# A minibinder against the Antitoxin SocA-like Panacea domain-containing protein

The binder covers a mostly helical surface of the Antitoxin SocA-like Panacea domain-containing protein from Lactobacillaceae. Aromatic and aliphatic side chains form a patch there, bordered by acidic residues and the end of the chain. All structures and effects on binding described here are computed, not measured, and may be mistaken.

Target sequence: MVKYSYNDVADWFLVEGKGKISPKKLQKLVYYAYAWVLTLLNDSSEELNIRLFDDAKFEAWVHGPVLRDLHAEYASYGFENIEEPKEQPEFVEDIQDILEQVWEVYGNYSADQLESMTHQEKPWRNARKDLSPLDSSSTLIDDRDIFNCYIQRVG

Starting binder, 76 residues: MKRYGKMTIEEQKELFDELYKLFKKVKDPQARKELVEAMKVLAKNIRKGSPHNPEDADVMFKYAYAKKEVRKEERQ

A model of the two together, with the target as the first chain:
């Protein structure tokens, strides 16, 4: 079982991004890391036993998936890059490989591009389907929707 | 990179797709390991040649899946 915190994942991306990561971009990178670990390391949406972290849950905010506590930690940066020194955490090999792939695929997109991508995907859309586009919401994004969304891409 | 250097990126993507299909069908652990090694080289070449193509994202995650499966088998 994985024993990492959402902060370990965030710190990993902050180091990888070399001071070029805004709070919004950080949220989306952490989301895609969570999503791909959930998808690649579990066999079925009926038994999601492996999660990258379990100390925070993604909520379906207007601007995409958000970890509330991670938002609060870096809110003071606004739209600016987070320029805090971090030590890159270590992850087991399978997870390290997935984090590196997430960075390679998503790391060069802007925060706004990543937001737009999450808006077009079922996990966020399903969590918001009874809401107006600008409604505030803390509705949790369903892990089964996440798994079912991304498993199609490795089928 | 040298192994496939004469192939275009599109040819390497086609080869990757064939190797991934074969990986999903083949049962022999040694054969699966060899397929993953070939997929590794192709995935790195494709990433270098087209770093922002969304379709190439699937190549990276398919390789990650296959690599994880081989490691699981080796722990047995």
């Amino acid at each position: 079982m994985v024993k990492y915190s959402y902060n370990d994942v965030a710190d990993w991306f902050l180091v990888e991004g070399k001071g070029k990561i805004s709070p919004k971009k950080l949220q989306k990178l952490v989301y895609y890391a969570y999503a791909w670990v959930l998808t690649l390391l579990n066999d079925s949406s009926e038994e999601l036993n492996i999660r990258l972290f379990d100390d925070a849950k993604f909520e379906a905010w207007v601007h995409g998936p958000v970890l509330r506590d991670l938002h609060a930690e870096y809110a003071s940066y606004g739209f600016e890059n987070i320029e805090e020194p971090k030590e890159q955490p270590e992850f087991v090999e399978d997870i390290q490989d997935i984090l590196e792939q997430v960075w390679e695929v998503y790391g060069n997109y802007s925060a706004d591009q990543l937001e737009s991508m999450t808006h077009q995907e079922k996990p966020w859309r399903n969590a918001r389907k009874d809401l107006s586009p600008l409604d505030s919401s803390s509705t949790l994004i369903d892990d089964r929707d996440i798994f079912n969304c991304y498993i199609q891409r490795v089928g | 990179m040298k192994r496939y250097g004469k192939m275009t990126i599109e040819e390497q993507k086609e080869l990757f797709d064939e190797l991934y299909k074969l990986f999903k069908k083949v049962k022999d652990p040694q054969a699966r390991k060899e397929l993953v090694e070939a997929m590794k080289v192709l995935a790195k070449n494709i990433r270098k040649g087209s770093p922002h193509n969304p379709e190439d994202a699937d190549v990276m995650f398919k390789y990650a899946y296959a690599k994880k499966e081989v490691r699981k088998e080796e722990r047995q």

The binder rests mainly on its third helix, with further contacts from helix 1 and the loop before helix 3. Mutations always refer to the binder. Each mutant is built on, and compared with, the running best, initially the starting design.

1. R47Q+F61R alters Arg47 in helix 2, which grazes target Glu104, and Phe61 in helix 3, which lies against target Trp36, Gln101, Val102, Val105 and Tyr106. The mutant scores far below the start. It has no reliable placement, probably because a charge is costly on this largely nonpolar patch.

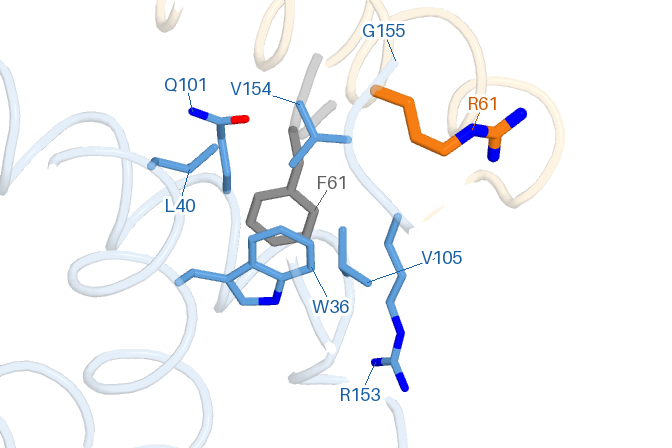
F61R near target Trp36, Leu40 and Val105, with the old side chain gray, the new one orange and target residues blue. Each close-up shows one of several predicted models, with close polar atoms joined by dashes; a bond that most other predictions lack is treated as absent in the text.

2. K68S+R71T shortens two side chains on helix 3. Lys68 hydrogen-bonds to the backbone of target Leu40 and touches Leu41 and Asp94, while Arg71 forms salt bridges with target Glu93, Asp94 and Asp97. By the model, this mutant is less likely to bind. Ser68 keeps the hydrogen bond, but Thr71 hardly reaches target Asp94, suggesting that lost charge pairing is the cost.

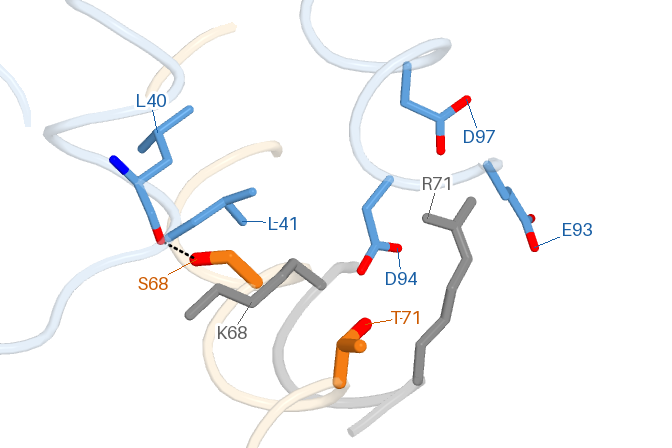
K68S+R71T beside target Leu40, Glu93, Asp94 and Asp97.

3. Y20Q+K67R replaces Tyr20 of helix 1, hydrogen-bonded to the backbone of target Val154, and Lys67 of helix 3, paired with target Asp97. The result scores far below the running best, with no dependable pose. Since arginine preserves the charge, losing the aromatic ring is the more plausible cause.

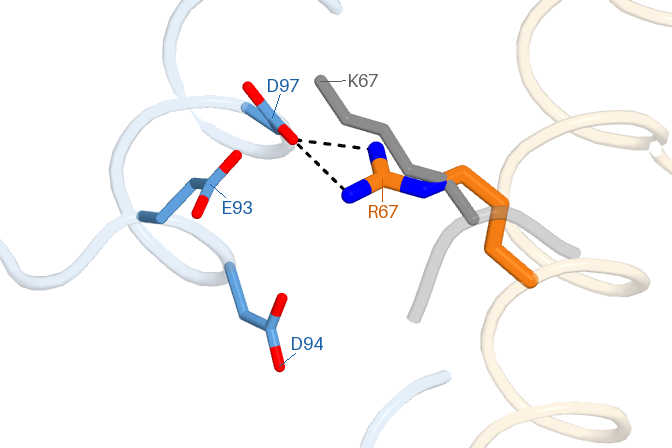
K67R beside target Glu93, Asp94 and Asp97.

4. D58Q+K62R+Y63F changes helix 3, where Asp58 pairs with target Arg153, Lys62 rests on target Val154 and Tyr63 skims target Gln101. It scores below the running best. Arg62 and Phe63 behave like their predecessors, whereas neutral Gln58 loses the salt bridge, which likely explains the decline.

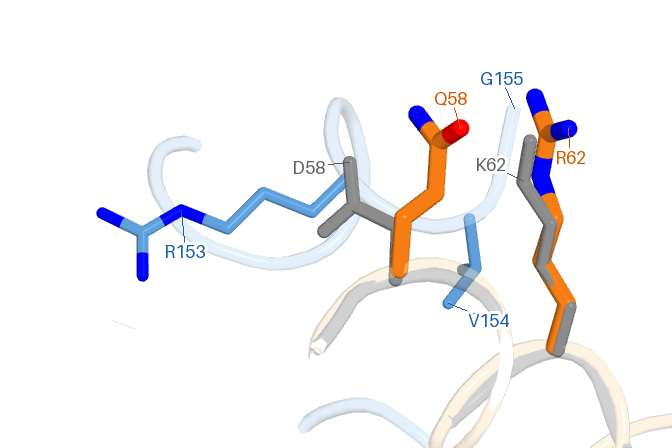
D58Q+K62R near target Arg153, Val154 and Gly155.

5. Y20H+D58P alters the binder's hydrogen-bond partner for target Val154 and its salt-bridge partner for target Arg153. The model makes binding far less likely and settles on no clear arrangement. Proline removes the charge and may distort helix 3, while histidine offers a smaller, more polar ring.

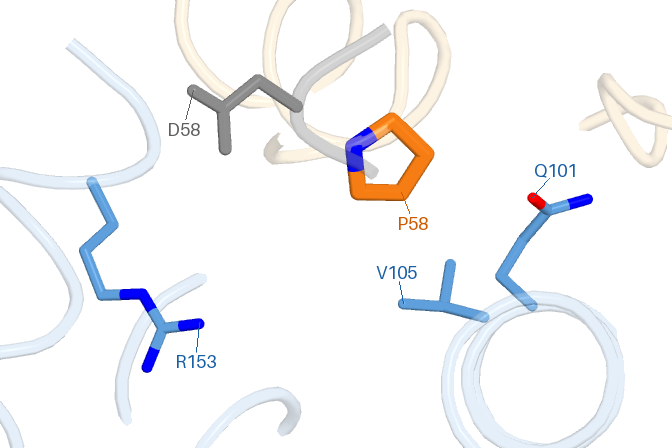
D58P with target Gln101, Val105 and Arg153.

6. R47K+F61D+K67H changes Arg47 near target Glu104, Phe61 on the nonpolar patch and Lys67 opposite target Asp97. This combination scores far below the running best and cannot be placed with confidence. Burying a short, charged aspartate is probably the main penalty, though mostly neutral histidine would also weaken the salt bridge.

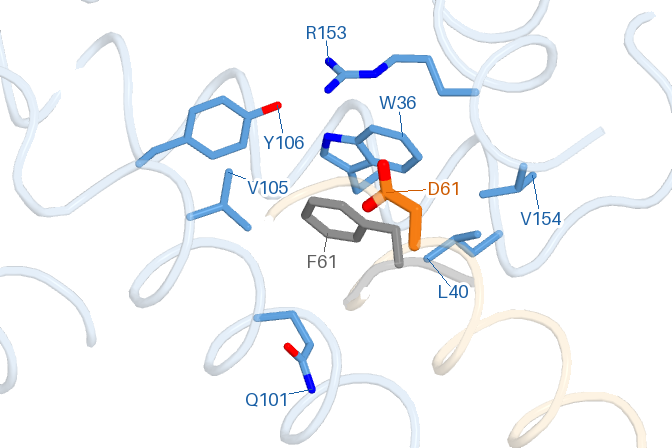
F61D laid onto the earlier design's pose, among target Trp36, Val105 and Tyr106.

7. R47S+F61Y+R71P trims Arg47 near target Glu104, adds a hydroxyl to Phe61 on the patch, and replaces Arg71 at the acidic cluster around target Asp94. The mutant is far less likely to bind, by the model. No trustworthy pose emerges. Proline cannot form the salt bridges and may break the helix, so the hydroxyl's share is unclear.

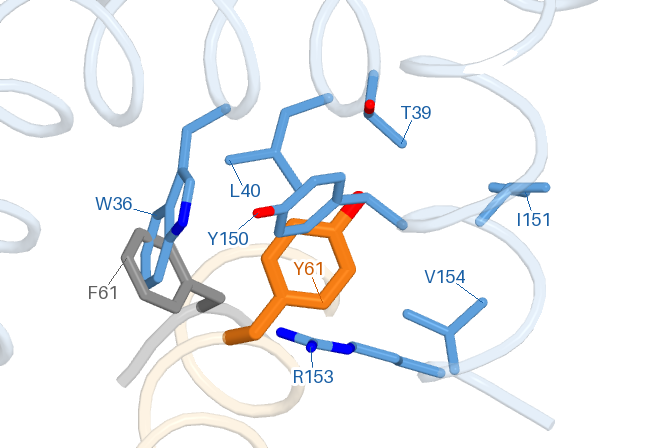
F61Y among target Trp36, Leu40, Tyr150 and Arg153.

8. R47E+D58S+F61E reverses a binder charge near target Glu104, removes the partner of target Arg153 and puts an acid in place of the ring on the patch. It scores far below the running best. The binder shifts, with Glu61 bonding to target Tyr106 and Arg153, while Glu47 and Ser58 make no lasting contact and Lys67 loses its salt bridge. The new polar bonds apparently cannot repay these losses.

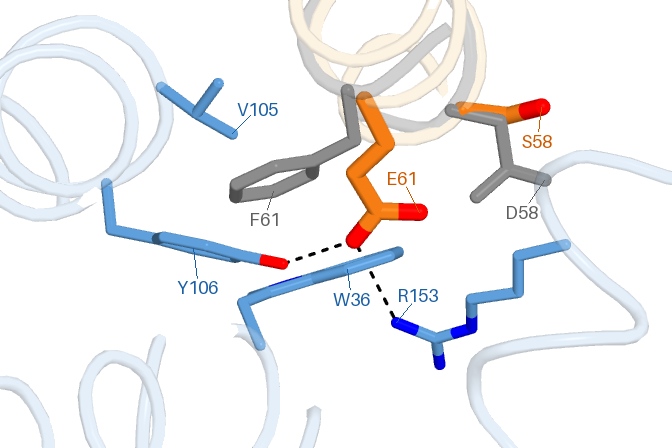
D58S+F61E near target Trp36, Tyr106 and Arg153, with the old binder laid onto the new pose.

9. H52N+P54Y+F61I changes loop residue His52, which touches target Asn108, Pro54 of helix 3, which brushes target Tyr109 and Arg153, and Phe61 on the patch. The mutant scores about level and is not kept. Asn52 meets target Tyr109, Tyr54 hydrogen-bonds to target Glu121 and Arg153, and Ile61 lies against target Trp36, Arg153 and Val154. An aliphatic residue seems tolerable at 61, although the other new contacts could mask a loss.

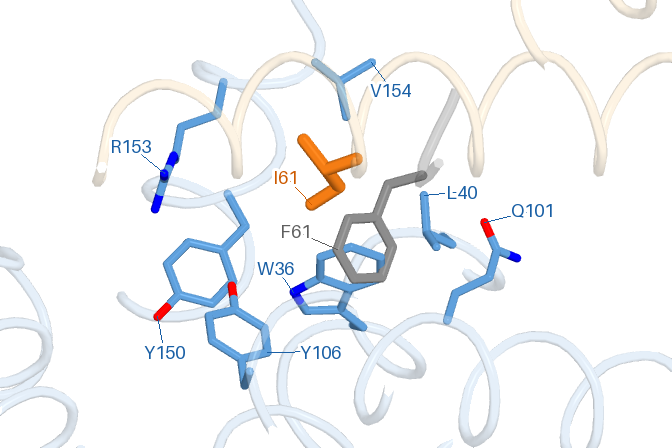
F61I among target Trp36, Arg153 and Val154.

10. F61M+A64M replaces the same ring and enlarges Ala64 of helix 3, which scarcely reaches target Leu40 and Gln101. By the model, binding is about as likely as before, and the starting design stays. Met61 retains most of the ring's partners, and Met64 meets target Asp97, Ile98 and Gln101. Hydrophobic character may therefore matter more than aromaticity at 61.

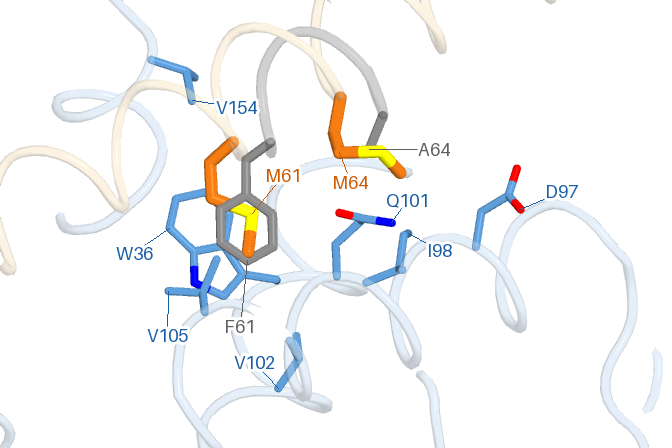
F61M+A64M against target Trp36, Ile98, Gln101 and Val105.

11. D58E+M60A+F61Y lengthens the acid paired with target Arg153, shortens Met60 of helix 3, which covers target Gln101 and Val105, and adds a hydroxyl to Phe61 on the patch. It scores below the running best. Tyr61 hydrogen-bonds to target Tyr106, but Glu58 loses the salt bridge and Ala60 makes only faint contact. Charge alone appears insufficient at 58, and lost packing at 60 may add to the cost.

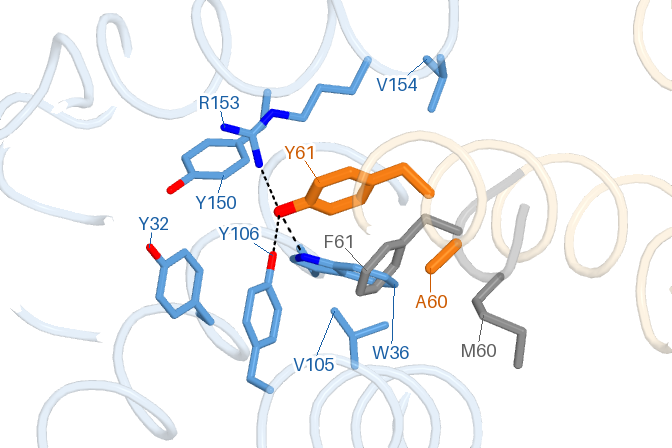
M60A+F61Y near target Trp36, Val105, Tyr106 and Tyr150.

12. R47V+H52L+K72R changes the rim of the interface: Arg47 near target Glu104, His52 on target Asn108, and Lys72 of helix 3, just within reach of target Asp43. The mutant scores far above the start and becomes the running best. Leu52 lies on target Tyr109, and Arg72 bonds to target Asp43 and the Leu41 backbone. Val47 stays marginal, while binder Lys44 gains a salt bridge with target Glu104 and binder Tyr65 reaches target Val154. Nonpolar packing and new charge pairs plausibly both help, but no single mutation can be credited.

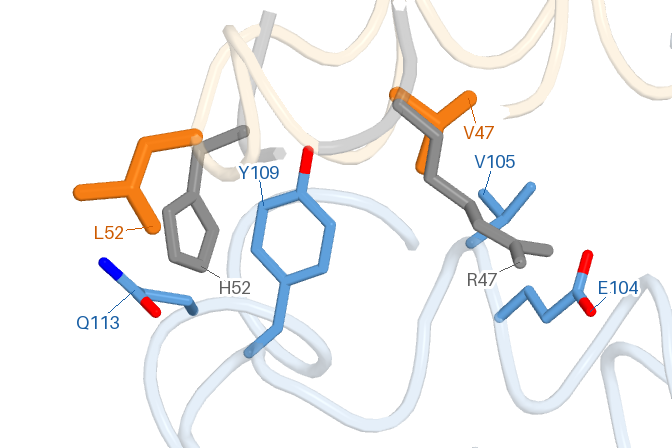
R47V+H52L near target Glu104 and Tyr109, with the old binder laid onto the new pose.

13. K44N+A57L+R71Y replaces Lys44 of helix 2, now paired with target Glu104, Ala57 of helix 3, on target Val105, and Arg71 at the acidic cluster. Binding becomes far less likely, by the model. Leu57 extends to target Tyr106 and Met117, but Asn44 and Tyr71 give up the salt bridges, which probably outweighs the added packing.

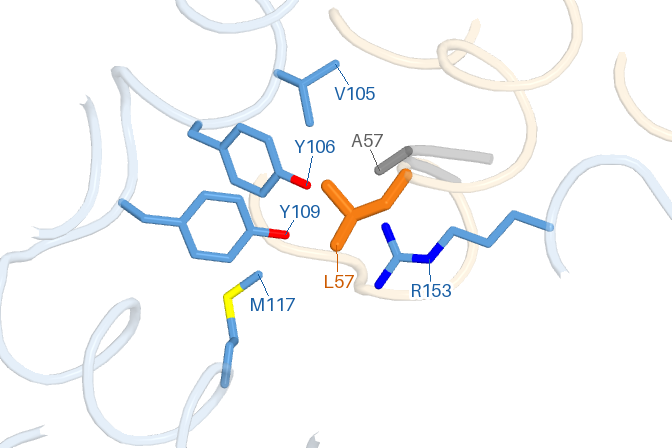
A57L among target Val105, Tyr106 and Met117.

14. K44R+N53D exchanges the lysine paired with target Glu104 for arginine and puts an acid at loop residue Asn53, which skims target Tyr109. This mutant scores above the running best, and both mutations are carried forward. Arg44 keeps the salt bridge and Asp53 remains peripheral, so the contacts do not explain the gain. Aspartate might stabilize the start of helix 3.

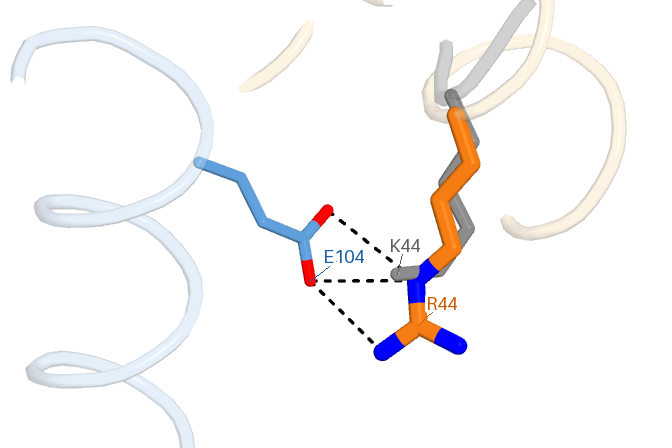
K44R opposite target Glu104.

15. A57G+F61Y alters Ala57, now only loosely touching the patch, and Phe61, which in the running best sits among target Trp36, Thr39, Leu40, Tyr150, Arg153 and Val154. The pair scores below that design. Tyr61 has the same neighbours and Gly57 remains marginal, so the cost may lie in burying a hydroxyl or in glycine loosening the helix.

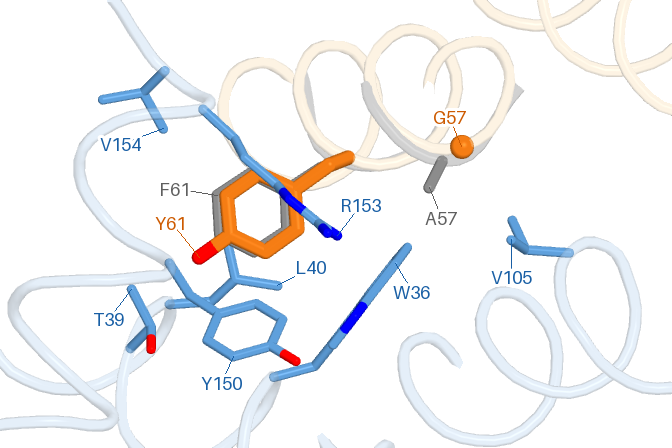
A57G+F61Y among target Trp36, Leu40, Val105 and Tyr150.

16. K24E+R44N+F61H changes Lys24 of helix 1, hydrogen-bonded to the backbone of target Val154 and Gly155, along with Arg44 opposite target Glu104 and Phe61 on the patch. The mutant is far less likely to bind, by the model, and its position is unresolved. Each change could contribute, by removing a hydrogen-bond donor, a charge pair or nonpolar surface.

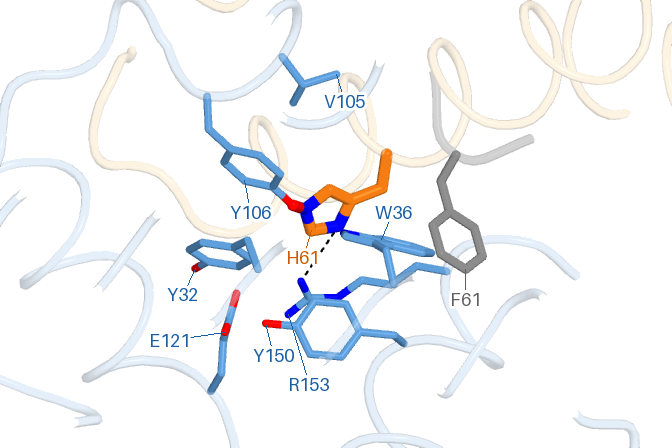
F61H near target Trp36, Tyr106, Tyr150 and Arg153.

17. M60E+F61E puts acids in place of Met60, which contacts target Trp36, Gln101, Glu104 and Val105, and its neighbour on the patch, Phe61. It scores far below the running best, without a credible pose. Adjacent carboxylates would presumably be costly to strip of water, especially near target Glu104.

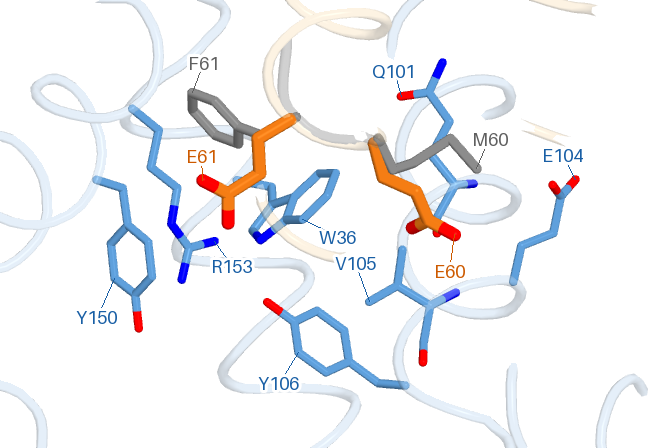
M60E+F61E laid onto the earlier design's pose, near target Trp36, Glu104 and Val105.

18. Y20F+K24L changes the helix 1 residues that hydrogen-bond to the target's backbone at Val154 and Gly155. The model finds little difference, and the mutations are not retained. Phe20 still rests against target Val154, which Leu24 only grazes. These hydrogen bonds thus seem dispensable, at least while the ring remains.

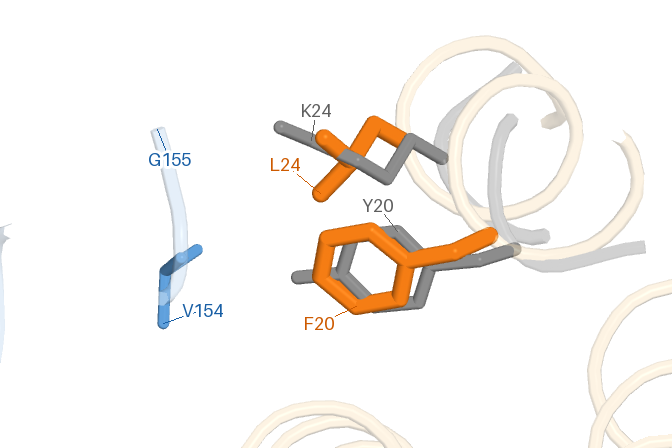
Y20F+K24L beside target Val154 and Gly155.

19. Y20I+M60K+K68Y replaces Tyr20 on target Val154, Met60 on the patch and Lys68 at the backbone of target Leu40. The mutant scores far below the running best. Tyr68 packs broadly around target Leu40 and Ile98, but Ile20 loses steady contact. Lys60 pairs with target Glu104, while binder Arg44 loses that partner and binder Arg71 loses target Glu93. The new contacts seem to come at the expense of more useful ones.

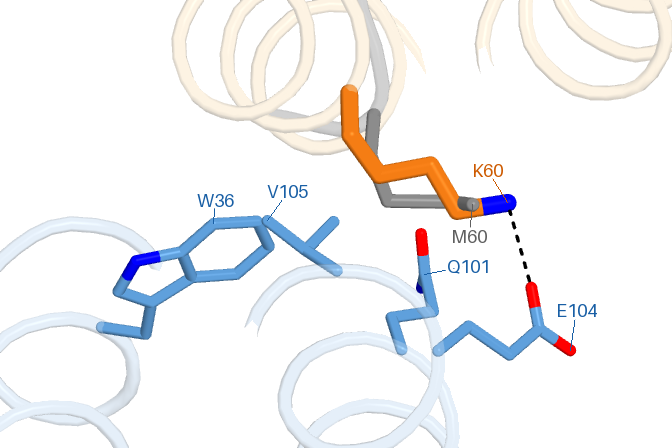
M60K among target Trp36, Gln101, Glu104 and Val105.

The overall best is mutant 14, which carries K44R+R47V+H52L+N53D+K72R. It scores far above the start and has a confidently predicted interface.

Final sequence: MKRYGKMTIEEQKELFDELYKLFKKVKDPQARKELVEAMKVLARNIVKGSPLDPEDADVMFKYAYAKKEVRREERQ

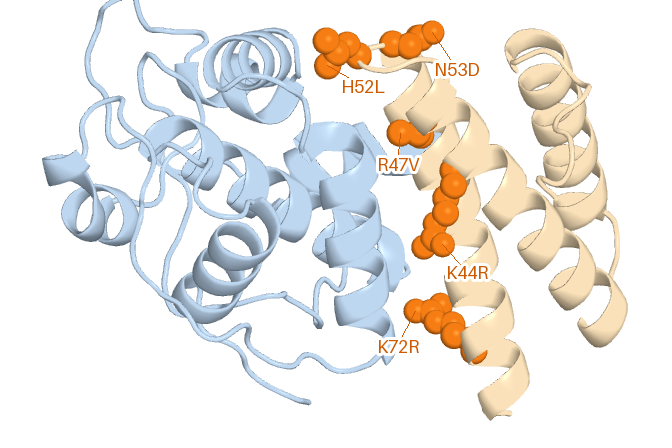
The final complex, with the target pale blue, the binder pale orange and side chains that differ from the start as orange spheres.

Because every mutant combines mutations, the preferences at single positions are inferred. The predictions favor a hydrophobic centre on helix 3, with Met60 and Phe61 covering the patch around target Trp36. Isoleucine or methionine appears tolerable at 61, whereas every mutant with a charged or polar residue there, tyrosine included, scores lower. At the edges, they favor Leu52 against target Tyr109, accompanied by Val47, and tyrosine or phenylalanine at 20 against target Val154.

Around this centre, the predictions favor complementary charges: Arg44 for target Glu104, Lys67 and Arg71 for the cluster of target Glu93, Asp94 and Asp97, Arg72 for target Asp43, and the short acid Asp58 for target Arg153. They disfavor charge at 60 or 61, proline or glycine introduced within helix 3, and extra packing gained by giving up those salt bridges.